A nanobody against a HicB-like antitoxin domain

The chemical problem at this site is to satisfy acids, exposed backbone and nonpolar surface all at once. The target, a HicB-like antitoxin domain-containing protein, presents a strand edge flanked by carboxylates, beside a helix bearing aliphatic and aromatic side chains. All structures and binding outcomes here come from computation, not experiment.

Target sequence: MKKHYKTLFEPQDEGGYTVTVPSLPGCISEGDSFDEALANIKEAIALYIESLKADGLPAPEENHLFLEIETYIEETTGA

Starting nanobody: QVQLQESGGGLVQAGGSLRLSCAASGSTSIIYSMGWYRQAPGKEREFVAGIFRERYRFYADSVKGRFTISRDNDTVYLQMNSLKPEDTAVYYCAADTSRSGVIFAPFDYWGQGTQVTVSS

Here is the predicted structure of the unmutated complex.
């Protein structure tokens, strides 16, 4: 069954990514590359959902909005 | 092989505080996640708080704002404030070696547990 999850990829200082899933609190992974981190978070999501089902718990609902907004900010070129 | 040793449990009045500690020993370089789970009599074990690496923290909704997890290398701490009688349980330290942290999946290693009792 195909399902969609919004994910947050955070670049690591040493290279690679740490990945979290806002709709699934406590689901996190990391990888040394984008592709590795993507593969790892897919596996972590599958395990998270499987574990909820095994415990008889409902899957969390996505309730986050991710919006890109435009606004004006002051330049810091003056004291 | 990883061994976990909890400390800091005890009896406290409602509204009080306790600080739990858990030290990991053995092959600790493979630990990515550490955390705390609890089990009250007649209930299933539930997730309390977890930390991935030393940075990414997760809390059960029932403890947010009251409990704080922190980690210094191989030692994890749980600061428990504003304690309620419903926090009464055996608290288990857990550690996981996966590069993924999944709070509902079984962690690889578990401590023996420490009793926390919150009286009215």

Numbering is sequential along each chain, not an antibody scheme. The nanobody's CDR3 pairs backbone to backbone with target G26, I28 and E30 and leans against the helix, while CDR2 reaches across the sheet toward target E10. Each variant is built on the current lead, initially this starting design, and compared with it.

The first variant is I31L+S100A+G101I. Binder I31 has no stable contact, S100 touches target S29, and G101 pairs with target I28. With these mutations installed, the nanobody is predicted to be an equivalent binder, and the lead stays. A100 lies against target N40, E43 and A44 and I101 keeps the backbone pairing, but binder Y56, V102 and F104 lose some packing, so gains and losses may cancel.

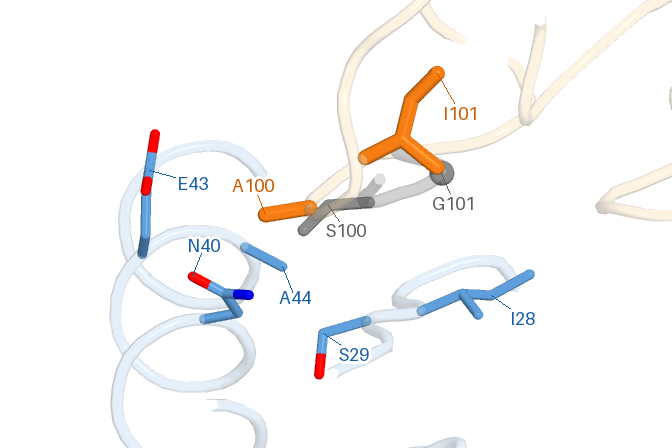
S100A and G101I near target I28, S29, N40, E43 and A44, with old side chains gray, new ones orange and target residues blue. Throughout, dashed lines are the polar contacts of just the one model drawn; the text counts only contacts that most of the models share.

In F52H+R55Y+A105S, binder F52 starts against target I28 and E30, R55 in a salt bridge with target E10, and A105 against target L47. Next to the current lead, this variant is predicted to bind worse and is dropped. It has no reliable modelled pose, so its contacts cannot assign blame.

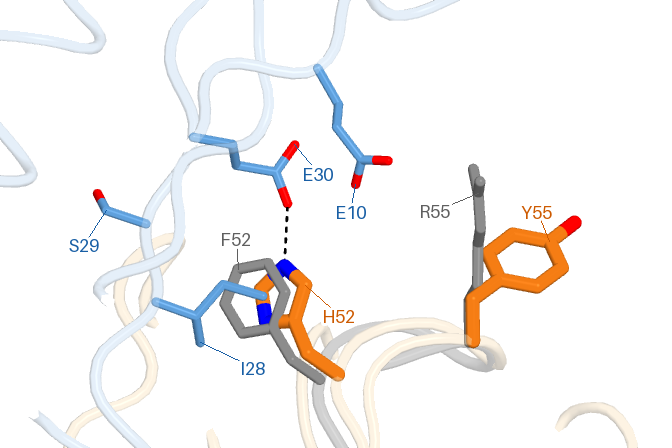
F52H and R55Y with target E10, I28, S29 and E30.

F52W+R99K changes the same phenylalanine and an arginine that pairs with the backbone of target E30 and salt-bridges E30, D32 and E36. Predicted binding is comparable, and neither mutation is kept. W52 adds a hydrogen bond to target E30, while K99 keeps the backbone pairing and the bridges to D32 and E36. Preserving an aromatic ring and a positive charge may be enough.

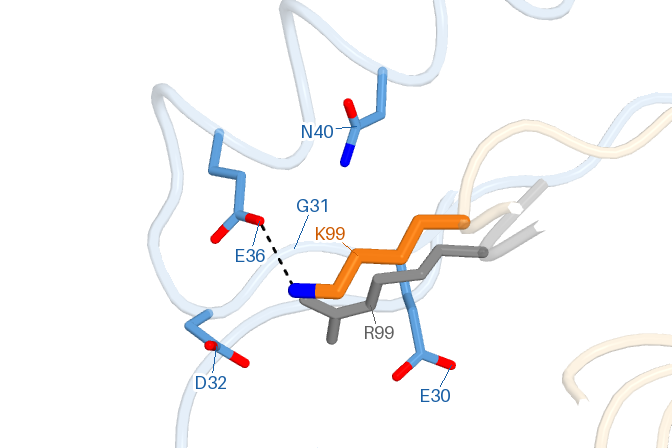
R99K with target E30, D32 and E36.

I103L alters a residue that rests on target G26 and hydrogen-bonds to its backbone. The mutation seems to help predicted binding and becomes the current lead. Leucine makes the same contacts, but elsewhere binder S100 gains a hydrogen bond to the target N40 backbone and R99 reaches G31, while A105 leaves L47. Moving the branch away from the backbone may let the loop settle differently.

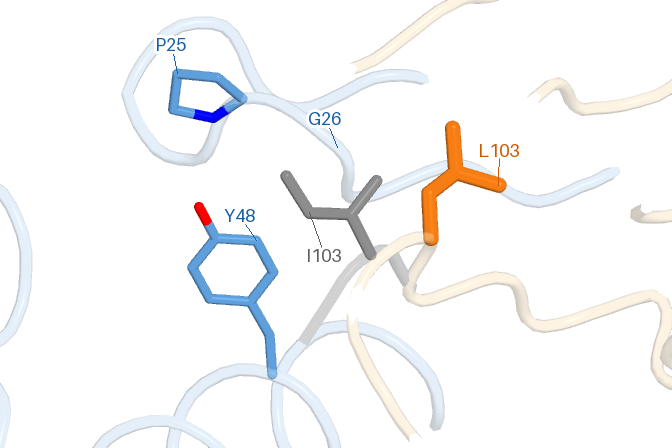
I103L with target P25, G26 and Y48.

I30R+G101A combines a position lacking stable contacts with the glycine paired to target I28. The result is predicted to be a superior binder, and both mutations carry forward. R30 still has no steady partner and A101 retains the pairing, while binder L103 gains target I28 and R53 bridges to target E14. Alanine may stiffen the loop, or arginine may complement the acidic target; the pair cannot be separated.

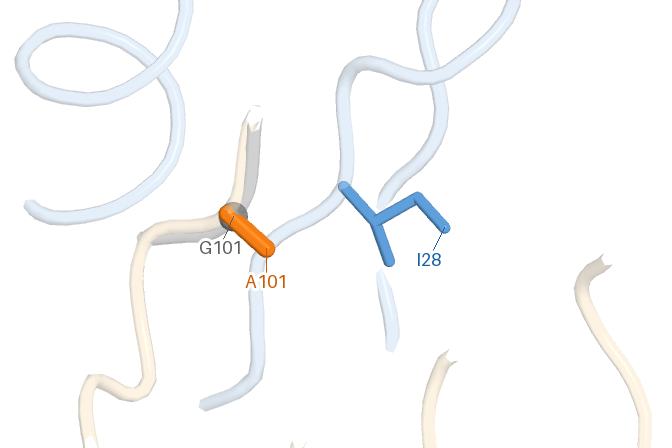
G101A with target I28.

Next is Y32S+S100T+F104S. Binder Y32 touches target E30, S100 hydrogen-bonds to target N40 and E43, and F104 lies on target Y48 and S51. This variant is predicted to bind far worse and is discarded. S32 loses contact, T100 loses those hydrogen bonds, and S104 trades ring packing for hydrogen bonds to target S51, probably a poor exchange, though any of the mutations could contribute.

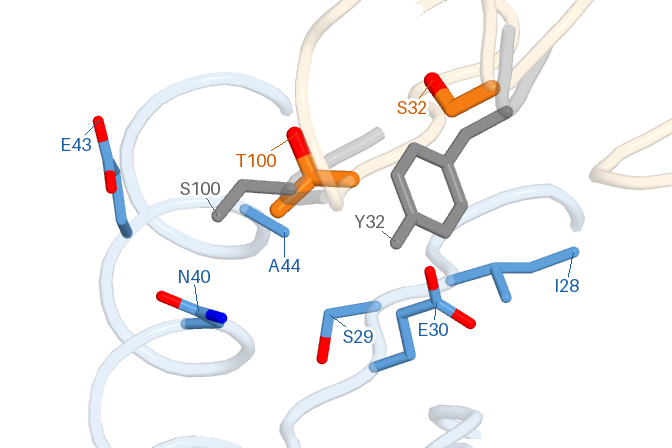
S100T and Y32S with target S29, E30, N40, E43 and A44.

A101S+F104Y adds hydroxyls to the alanine paired with target I28 and the ring on target Y48 and S51. Binding is likely to be much poorer, so the lead stands. S101 still pairs and Y104 touches target Y48 and L52, though binder L103 loses I28 and R53 loses E14. The contacts hardly explain so large a drop; burying either hydroxyl may be costly.

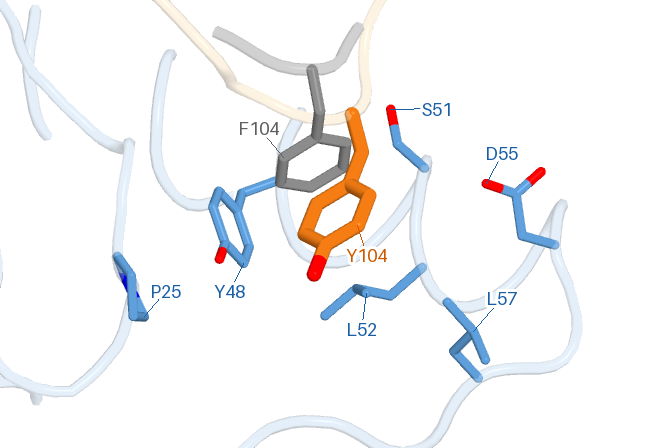
F104Y with target Y48, S51 and L52.

R99H replaces the arginine bridging target E30, D32 and E36. It seems to hurt predicted binding severely and is not kept. Histidine retains only the backbone pairing with target E30. Short and mostly neutral, it presumably cannot serve this acidic cluster as arginine or lysine can.

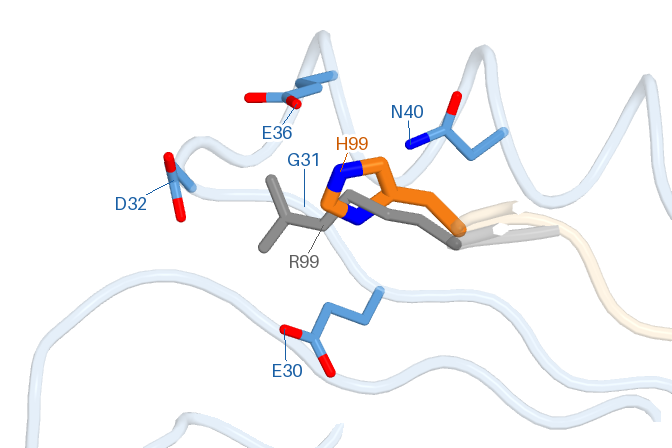
R99H with target E30, D32 and E36.

F52H, now alone, changes the ring lying on target I28 and E30. The nanobody is predicted to be an inferior binder, and F52 stays. Histidine keeps both contacts and hydrogen-bonds to E30, while binder R53 loses target E14. Tryptophan made a similar bond in a tolerated variant, so a larger, less polar ring probably suits target I28.

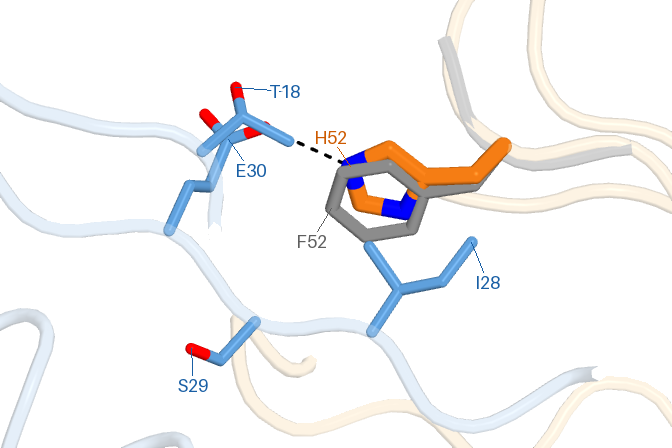
F52H with target I28, S29 and E30.

F104V substitutes the phenylalanine on target Y48 and S51. Against the current lead, predicted binding is far worse, and the variant is set aside. Valine holds no stable contact and appears too short to reach the helix.

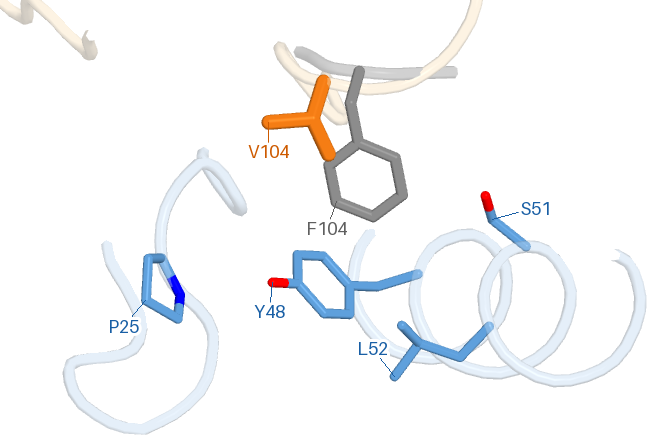
F104V with target Y48, S51 and L52.

In Y32G+Y56V+V102P, binder Y32 starts on target E30 and V102 on target L47 and Y48, while Y56 hydrogen-bonds to target E10 and covers T18, T20 and I28. Binding is likely to be much poorer, and nothing is retained. No dependable pose emerges. Losing the rings or forcing proline into the paired loop could each be responsible.

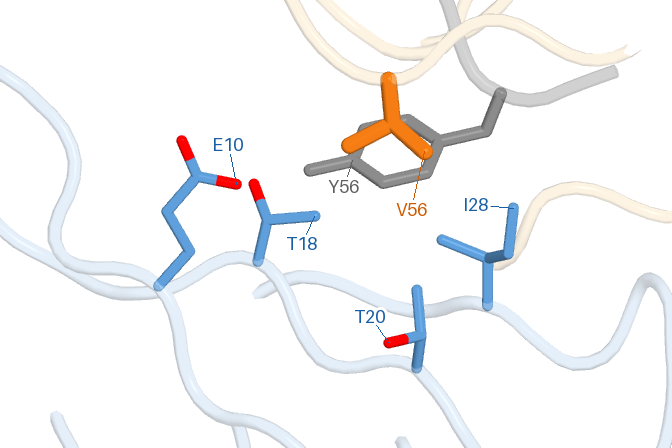
Y56V with target E10, T18, T20 and I28.

S100L replaces the serine hydrogen-bonded to target N40 and E43. It seems to hurt predicted binding, and serine stays. Leucine touches target S29, N40, E43 and A44 without hydrogen bonding. Since alanine was tolerated in an earlier combination, bulk may matter more than the missing hydroxyl.

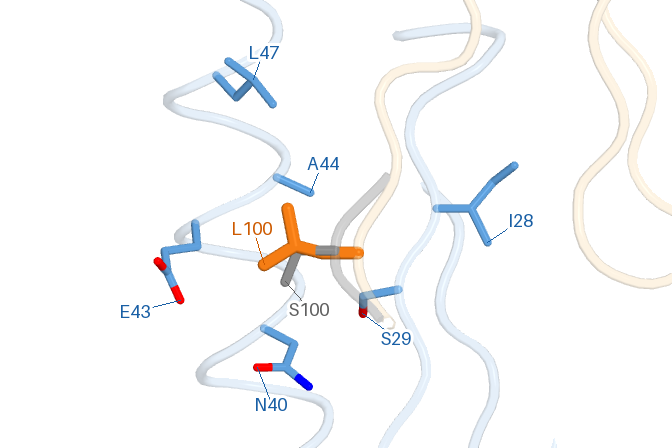
S100L with target S29, N40, E43 and A44.

L103H changes the leucine that pairs with target G26 and touches G26 and I28. It is predicted to give a markedly inferior binder and is rejected. Histidine turns to the target P25 backbone and Y48, the G26 pairing disappears, and binder S100 loses its bonds to N40 and E43. The polar ring seems to displace the loop.

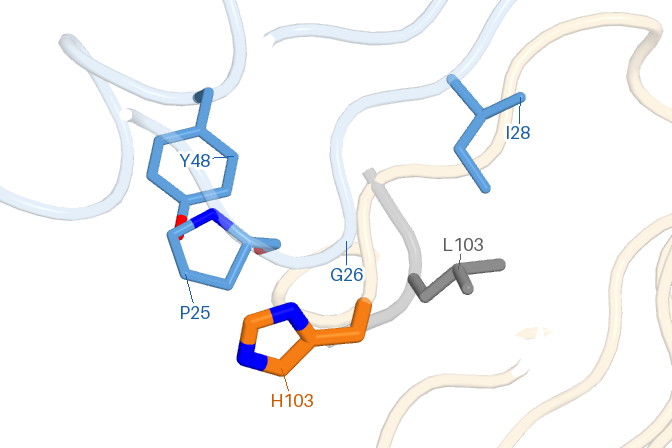
L103H with target P25, G26, I28 and Y48.

Y32F removes the hydroxyl from the ring against target E30. The variant is predicted to bind about equally well, leaving the lead unchanged. Phenylalanine keeps the contact, suggesting the hydroxyl contributes little. Binder R53 loses target E14 here too, so that bridge looks dispensable.

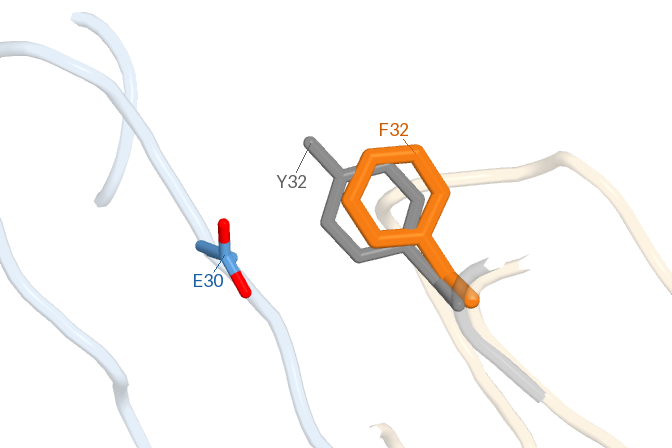
Y32F with target E30.

In Y32L+R53H+F58L, binder Y32 starts on target E30, R53 bridges target E14 and E30, and F58 rests on target P25 and G26. Binding is likely to be better, and this becomes the current lead. Both leucines keep their predecessors' contacts, H53 hydrogen-bonds to target E30, and binder V102 regains target A44. Smaller side chains may fit more closely, but no single mutation can be credited.

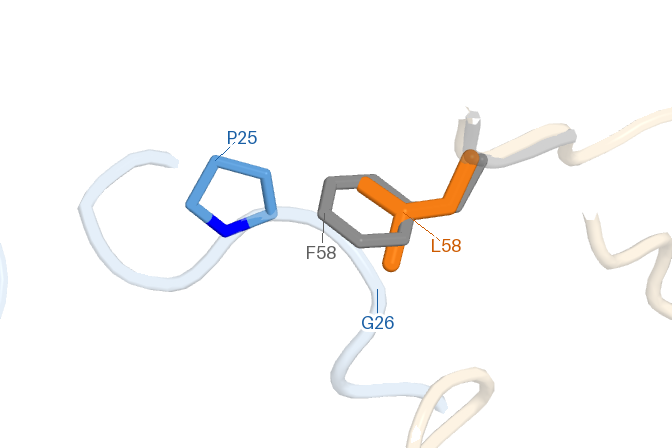
F58L with target P25 and G26.

L103I restores isoleucine at the position contacting target G26 and I28. It seems to hurt predicted binding severely, so leucine remains. Isoleucine keeps the local contacts, but binder L58 loses target G26, V102 loses A44 and F104 loses L52. As with the forward mutation, branching seems to affect how the neighbors sit.

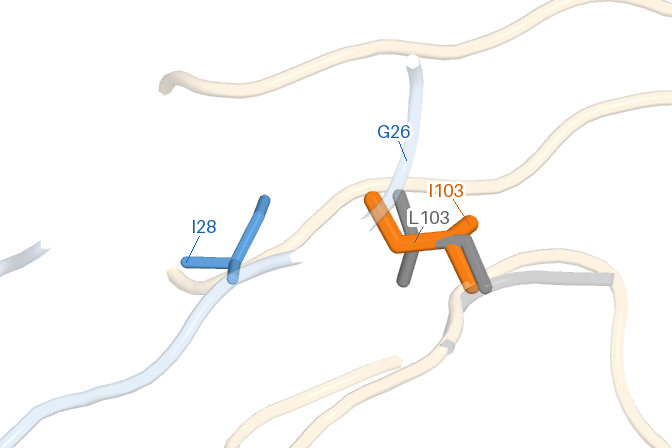
L103I with target G26 and I28.

The best design carries I30R+Y32L+R53H+F58L+G101A+I103L. It has a confidently modelled interface and is predicted to bind far better than the start.

Final nanobody: QVQLQESGGGLVQAGGSLRLSCAASGSTSRILSMGWYRQAPGKEREFVAGIFHERYRLYADSVKGRFTISRDNDTVYLQMNSLKPEDTAVYYCAADTSRSAVLFAPFDYWGQGTQVTVSS

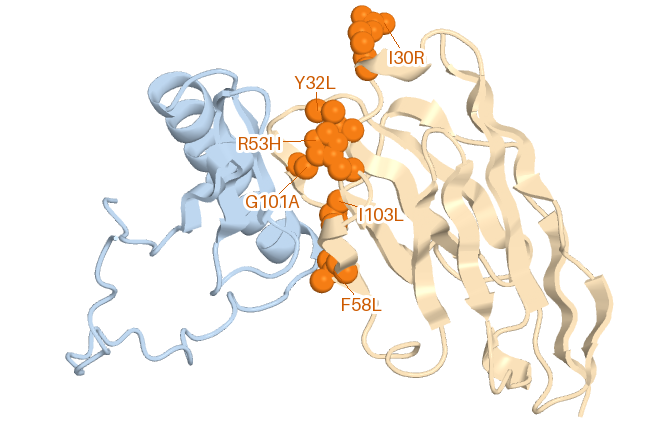
The final complex, with the target pale blue, the binder pale orange and side chains that differ from the start as orange spheres.

The predictions favor a CDR3 whose positions 99, 101 and 103 pair with the backbone of target E30, I28 and G26. They favor a long cation at binder 99 for the acidic cluster, a small residue at 100, leucine at 103, and phenylalanine at 104 against target Y48. A large aromatic suits binder 52, over target I28, while 32 accepts a ring or leucine. The best design also uses A101, V102 against the helix, and R55 and Y56 toward target E10, though none was tested alone. The substitutions to avoid, by these predictions, are histidine at 52, 99 or 103, isoleucine at 103, bulk at 100 and a short side chain at 104, with added hydroxyls at 101 and 104 also suspect.